Target, an anti-sigma-factor antagonist from Halorhodospira: MTRAALENGVDGRWRVTGRLELDTVGALWPQGTALFTAEGGVCEIDLAGVERTDSAGVALLIDWTRQARAHGGRLCLCHVPQQLLAIVHASGAEGVLEIADEPA

Starting design, a 76-residue minibinder: SEQKEIGEKRLDIIIKLVKKIQAVKNSENLEEALKEIAEEMLEIVEEALKDFPEEAAKQMKNFVKEIVEEALEIFQ

Structure prediction before any mutation:
Amino acid sequence: MTRAALENGVDGRWRVTGRLELDTVGALWPQGTALFTAEGGVCEIDLAGVERTDSAGVALLIDWTRQARAHGGRLCLCHVPQQLLAIVHASGAEGVLEIADEPA
Amino acid sequence: SEQKEIGEKRLDIIIKLVKKIQAVKNSENLEEALKEIAEEMLEIVEEALKDFPEEAAKQMKNFVKEIVEEALEIFQ
């Protein structure tokens, strides 16, 4: 079965890997909610390992971002896949996610 | 702006839809649970987007139906 994982990397950043889609987001959702709302401050997620995503994966990342913000923190994303950005752009909500150091 | 506001409402709808699906994915009567979610979400879309061009609500209603159909195939 298709899997996705949320891991702490060797550099202290969180990493999401695998397919971030409707059938995989359910396992990750509570993990990230617990992690990204437990502490104030800035958490970073590296998405370089995301192989595929869909609207459910976008929903997950946005909800995590909003939950972190609501609890006094921030969630920063790096190496955001173009597929994910395209979905956000199609929704007209490019500024919802906080993305680090995108090439111009 | 109107486009930004529509986008934010769409994202709220998507998040709510996916969360509702996750809550029922192991239901003994998945098809009926998903049908109820679809009906509820269509009403939520209409109310959320009532002050915007009709195409915004129409596109979002079609999206809800497509995701519910996909969920049925996946979680079966």
């Amino acid at each position: 079965m298709t899997r996705a994982a949320l891991e702490n990397g060797v550099d202290g950043r969180w990493r999401v890997t695998g397919r971030l889609e409707l059938d995989t987001v359910g396992a990750l959702w509570p993990q990230g909610t617990a992690l990204f709302t437990a502490e104030g401050g800035v958490c970073e997620i590296d998405l370089a390992g995301v192989e595929r995503t869909d609207s459910a994966g976008v929903a997950l990342l946005i909800d995590w971002t909003r939950q972190a913000r609501a609890h006094g923190g921030r969630l920063c994303l790096c190496h955001v896949p173009q597929q994910l950005l395209a979905i956000v752009h199609a929704s007209g909500a490019e500024g919802v996610l906080e993305i680090a150091d995108e090439p111009a | 702006s109107e486009q930004k506001e529509i986008g934010e409402k769409r994202l709220d709808i998507i998040i709510k839809l996916v969360k509702k699906i996750q809550a029922v994915k192991n239901s003994e009567n998945l098809e009926e649970a998903l049908k109820e979610i679809a009906e509820e979400m269509l009403e939520i879309v209409e109310e959320a987007l009532k002050d915007f061009p009709e195409e915004a609500a129409k596109q979002m209603k079609n999206f809800v139906k497509e995701i519910v159909e996909e969920a049925l195939e996946i979680f079966q």

The binder's first helix lies across a mostly helical site that includes the target's Trp29, Ala56, Ala59, Ile62, Asp63 and Arg66. Its third helix meets the target's loop residues Leu22 and Asp23. All structures and binding effects here are computed estimates that only experiments could confirm. Each mutant is compared with the baseline, the best design up to that point.

## Mutant 1: I15V

The binder's Ile15, in the first helix, rests against the target's Ala59, Ile62 and Asp63. What happens when I15V shortens it?

Result: Predicted binding is stronger, and I15V enters the baseline. Valine keeps the same partners, while the binder's Val18 gains the target's Ala59 and its Gln22 gains Trp29. The smaller side chain may let the helix settle closer.

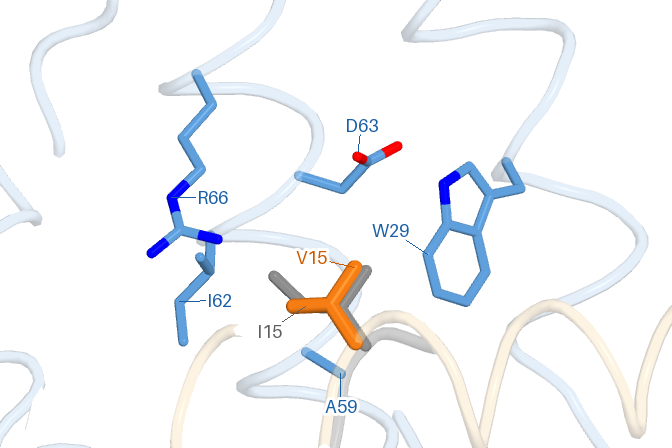
I15V beside the target's Ala59, Ile62 and Asp63, with the old side chain gray, the new one orange and target residues blue. Only one of the repeated predictions is pictured each time, with dashes for its possible hydrogen bonds; the description keeps to bonds found in a majority of the models.

## Mutant 2: G7A

Gly7, early in the binder's first helix, has no lasting contact with the target. Does adding a methyl group through G7A matter?

Result: The modelled interface improves, and G7A is kept. Alanine only grazes the target's Gly92, so its greater preference for helices may be the more important change.

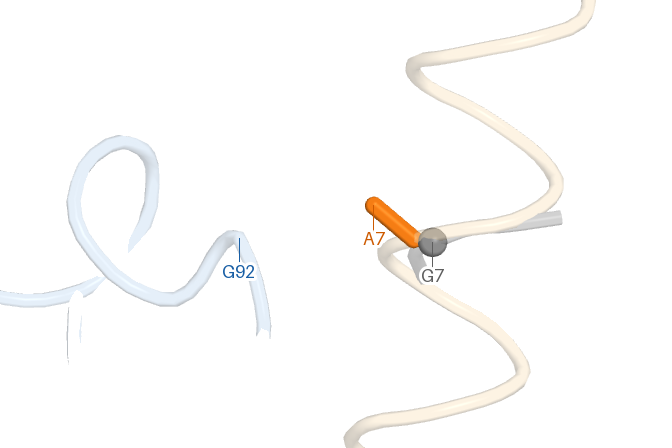
G7A with the target's Gly92.

## Mutant 3: Q22L

The binder's Gln22 hydrogen-bonds to the backbone of the target's Leu22 and leans on Trp29. How does the nonpolar substitution Q22L compare?

Result: The prediction is about level, so glutamine stays. Leucine loses the hydrogen bond but touches the target's Gly26 and Trp29, and this packing may compensate.

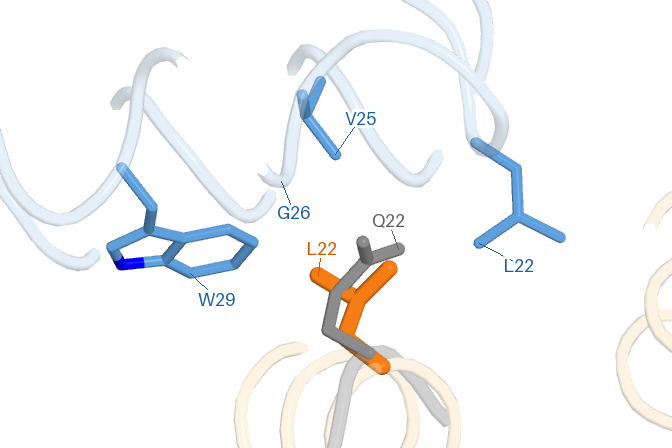
Q22L with the target's Leu22, Val25, Gly26 and Trp29.

## Mutant 4: I14L and E70Q

The binder's Ile14 just brushes the target's Ser55, Ala59 and Ser91. Its Glu70, in the third helix, lies against the target's Leu22, near the like charge of Asp54. What do I14L and E70Q do together?

Result: The pair is predicted to improve binding, and both mutations are carried forward. Leu14 sits more fully against the target's Ser55 and Ala59, while Gln70 keeps Leu22 without the charge conflict. Elsewhere, the binder's Leu11 loses the target's Val96, and its Phe63 loses Ser55. Closer packing, reduced repulsion or both could explain the gain.

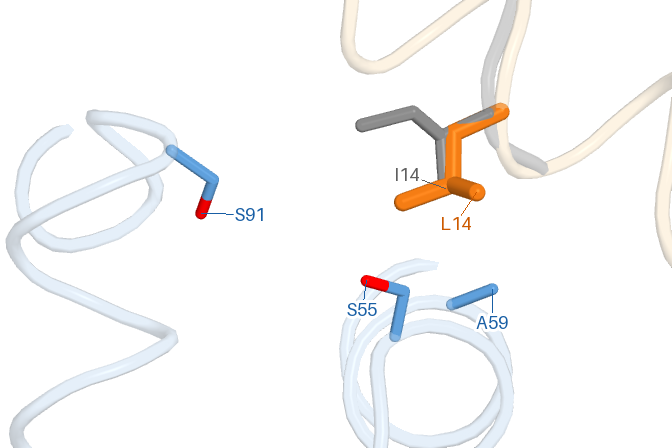
I14L with the target's Ser55, Ala59 and Ser91.

## Mutant 5: Q22L

In this baseline, the binder's Gln22 touches the target's Gly26 and Trp29 and still bonds to the Leu22 backbone. How does Q22L fare in this setting?

Result: Predicted binding is again essentially unchanged, and the mutation is set aside. Leucine retains the target's Gly26 and Trp29, suggesting that a nonpolar side chain can stand in for the hydrogen bond.

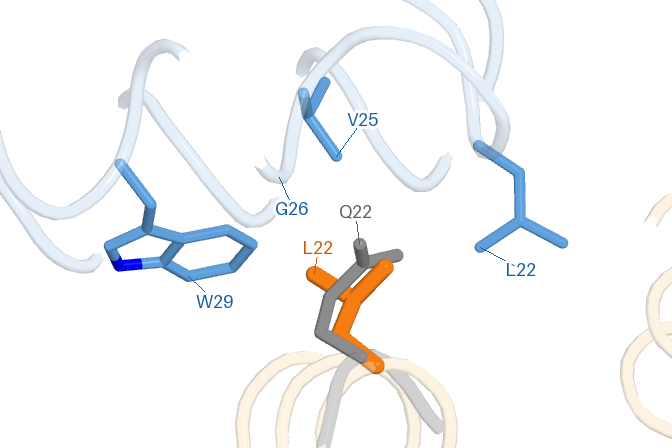
Q22L near the target's Leu22, Val25, Gly26 and Trp29.

## Mutant 6: R10N and I37V

Neither Arg10 in the binder's first helix nor Ile37 in its second engages the target. What follows from R10N, which removes a charge, together with the shortening I37V?

Result: The mutant ties with the baseline in the prediction and is not kept. Both new residues also stay clear of the target, which probably explains the tie.

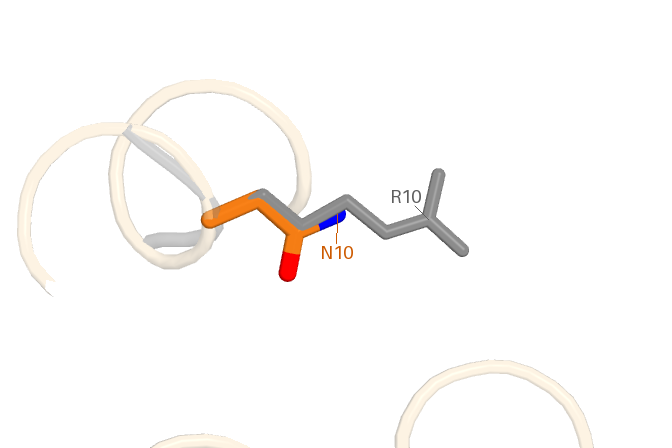
R10N, with no target residue close enough to draw.

## Mutant 7: Q3Y

Gln3, near the binder's N-terminus, makes no persistent target contact. What does the aromatic ring of Q3Y do here?

Result: The modelled interface is much the same, and Gln3 remains. Tyrosine finds no regular partner either, so the ring seems to add nothing to the interface.

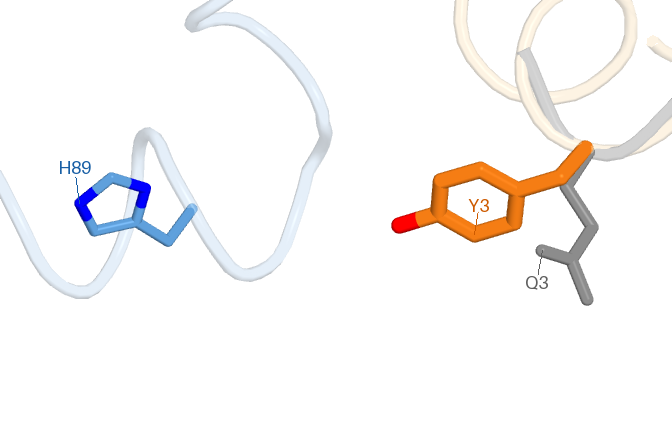
Q3Y with the target's His89.

## Mutant 8: A38E

Ala38 sits in the binder's second helix, out of contact with the target. Does the negative charge of A38E change the picture?

Result: Predicted binding holds about steady, and alanine is retained. The glutamate is apparently too remote to pair with or repel a target residue.

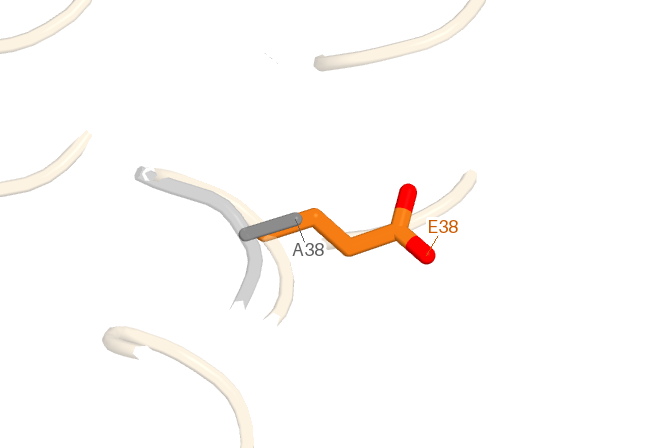
A38E, with no target residue within drawing range.

## Mutant 9: V18A and Q70Y

The binder's Val18 nestles among the target's Trp29, Ala56 and Ala59, and its Gln70 meets Leu22. What happens when V18A shrinks one and Q70Y enlarges the other?

Result: This mutant is predicted to bind much worse and is dropped. Ala18 reaches only the target's Trp29, and Tyr70 gains nothing beyond Leu22. Lost hydrophobic packing, an ill-fitting ring or both may be responsible.

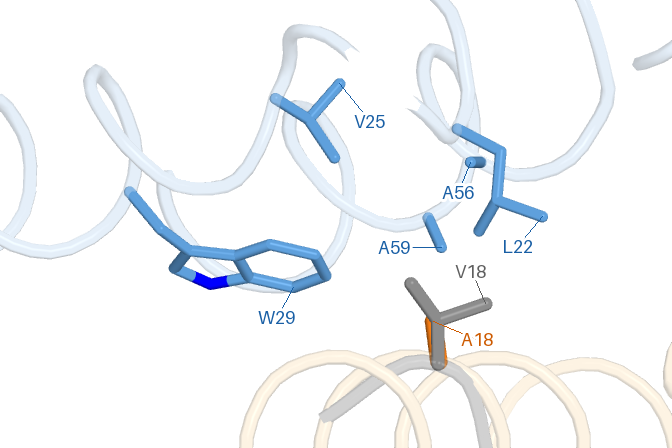
V18A with the target's Leu22, Val25, Trp29, Ala56 and Ala59.

## Mutant 10: S27A

Ser27, in the loop after the binder's first helix, has no regular partner on the target. What is the effect of removing its hydroxyl with S27A?

Result: There is no appreciable change in predicted binding, so the baseline stands. Alanine likewise stays off the target, as one would expect in a loop outside the interface.

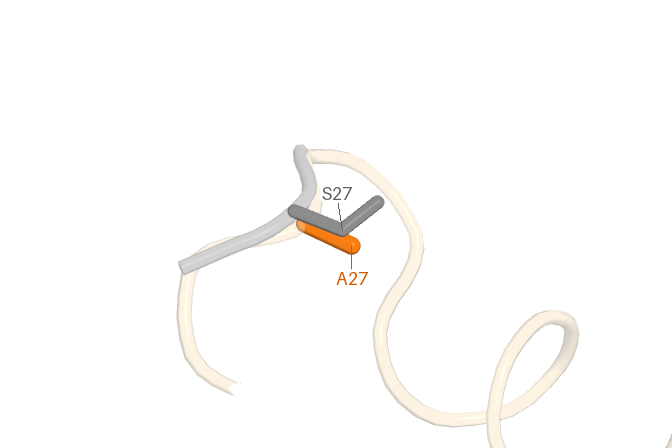
S27A, with no target residue near enough to show.

## Mutant 11: L11Y

The binder's Leu11 fits against the target's Ile62, Ser91 and Ala93. How does this patch respond to L11Y, with its larger ring and polar tip?

Result: The modelled interface deteriorates sharply, and Leu11 stays. Tyrosine keeps the old partners, adds the target's Gly92 and Val96, and hydrogen-bonds to the backbone of Gly92 and Ala93. These contacts do not explain the decline. However, the binder's Gln22 loses the target's Trp29, so the ring may be shifting the whole helix.

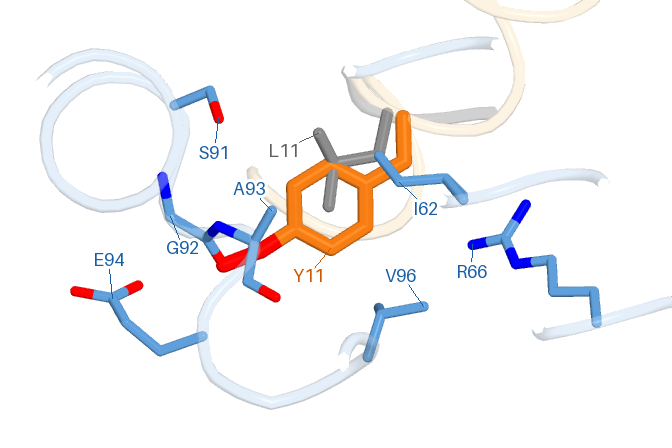
L11Y with the target's Ile62, Arg66, Ser91, Gly92, Ala93 and Val96.

## Mutant 12: Q70F

The binder's Gln70 lies against the target's hydrophobic Leu22. What does phenylalanine do there when Q70F is the only mutation?

Result: The mutant comes out far behind in the prediction and is discarded. Phenylalanine still touches the target's Leu22, so the contacts offer no clear cause. A bulky ring may fit poorly near the target's charged Asp54, which would also be consistent with the mutant carrying Q70Y.

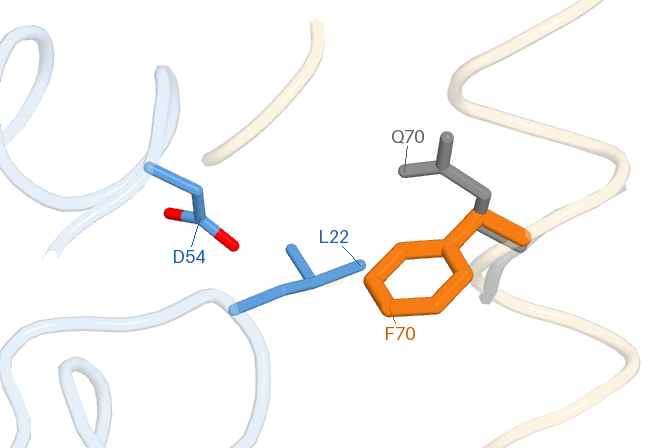
Q70F with the target's Leu22 and Asp54.

## Mutant 13: V18I

The binder's Val18 contacts the target's Trp29, Ala56 and Ala59. What comes of lengthening it by one carbon with V18I?

Result: The two designs are roughly even in the prediction, and valine is kept. Isoleucine holds the same partners and also reaches the target's Leu22. The site seems to have room for the extra carbon without rewarding it.

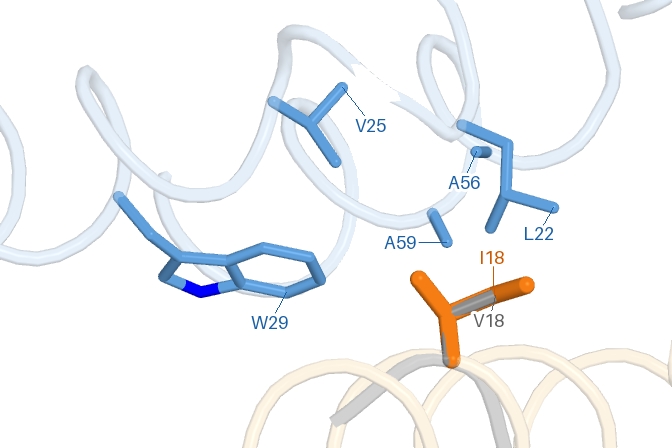
V18I with the target's Leu22, Val25, Trp29, Ala56 and Ala59.

## Mutant 14: E8Q

Glu8, in the binder's first helix, only skims the target's Arg66. What happens when E8Q neutralizes it?

Result: Predicted binding hardly moves, and the baseline is unchanged. Glutamine lightly touches the target's Arg66, Gly95 and Val96, while the binder's Gln22 loses Gly26. The charge at this peripheral position appears to contribute little.

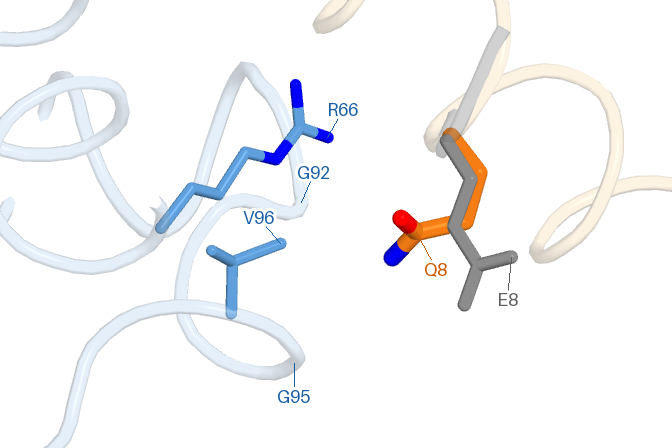
E8Q with the target's Arg66, Gly92, Gly95 and Val96.

## Mutant 15: R10N and I74T

The binder's Arg10 is out of contact, while its Ile74, in the third helix, covers the target's Leu22 and Asp23. How does R10N fare alongside the smaller, polar I74T?

Result: The modelled interface is on a par with the baseline, and neither mutation is adopted. Asn10 stays off the target, and Thr74 keeps Asp23 but loses Leu22. A new hydrogen bond from the binder's Gln70 to the target's Asp54 may offset that loss.

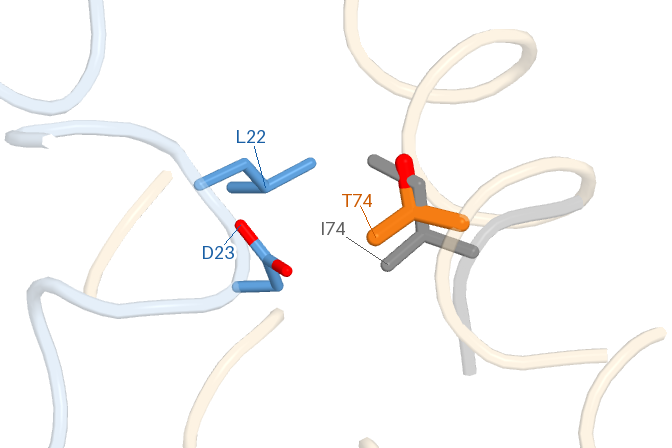
I74T with the target's Leu22 and Asp23.

## Mutant 16: L11S and Q70M

The binder's Leu11 touches the target's Ile62, Ser91 and Ala93, and its Gln70 touches Leu22. What is the effect of a small polar residue, L11S, combined with a flexible nonpolar one, Q70M?

Result: The pair is predicted to impair binding and is not kept. Ser11 contacts the target's Ile62 and Val96 but loses Ser91 and Ala93, while Met70 meets Leu22 and Asp54. Other contacts shift: the binder's Glu8 gains a salt bridge to the target's Arg66, and its Leu14 loses Ser55. Poorer filling at position 11 or a nonpolar group beside the target's Asp54 could each contribute.

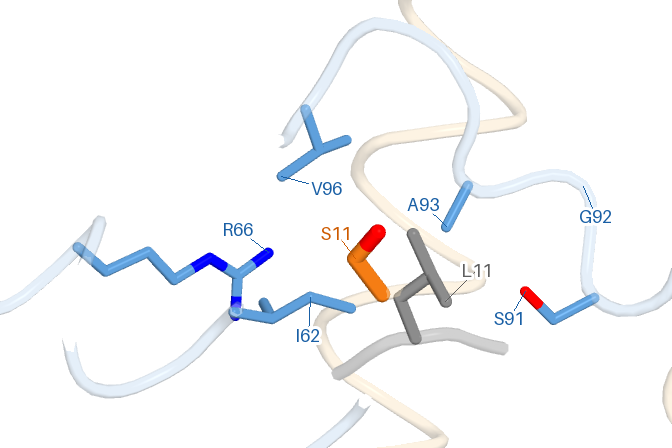
L11S with the target's Ile62, Arg66, Ser91, Gly92, Ala93 and Val96.

## What this target wants

The best design is mutant 4, which carries G7A, I14L, I15V and E70Q. It is predicted to bind far better than the starting design, and its interface is modelled with confidence.

Final design: SEQKEIAEKRLDILVKLVKKIQAVKNSENLEEALKEIAEEMLEIVEEALKDFPEEAAKQMKNFVKEIVEQALEIFQ

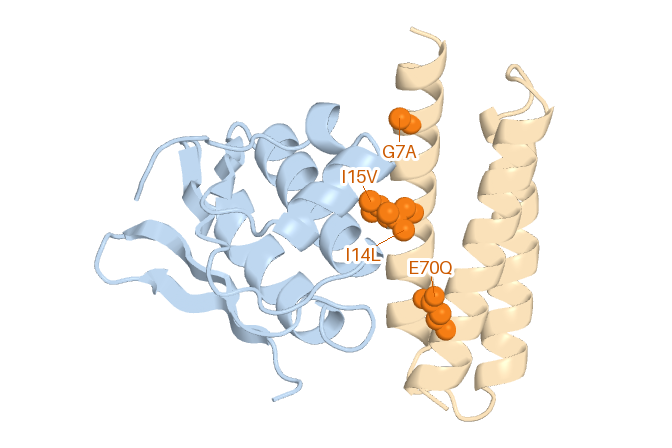
The final complex, with the target pale blue, the binder pale orange and side chains that differ from the start shown as orange spheres.

The predictions favor medium-sized aliphatic side chains along the binder's first helix: Leu11 against the target's Ile62, Ser91 and Ala93, Leu14 against Ser55 and Ala59, Val15 against Ala59 and Ile62, and valine or isoleucine at position 18 against Trp29, Ala56 and Ala59. Alanine is preferred to glycine at binder position 7, and glutamine and leucine serve about equally at 22. The binder's Asp12 and Lys19 form modelled salt bridges with the target's Arg66 and Asp63, respectively, though neither was varied.

In the binder's third helix, Ile74 and Phe75 cover the target's Leu22 and Asp23. Neutral, polar glutamine appears to suit binder position 70, although its gain came together with I14L.

The predictions argue against aromatic rings at binder positions 11 and 70, even where a ring adds contacts. Shrinking residue 11 or 18, or placing a negative charge near the target's Asp54, also looks unfavorable, but that evidence comes from paired mutations. Changes away from the interface leave predicted binding about where it was.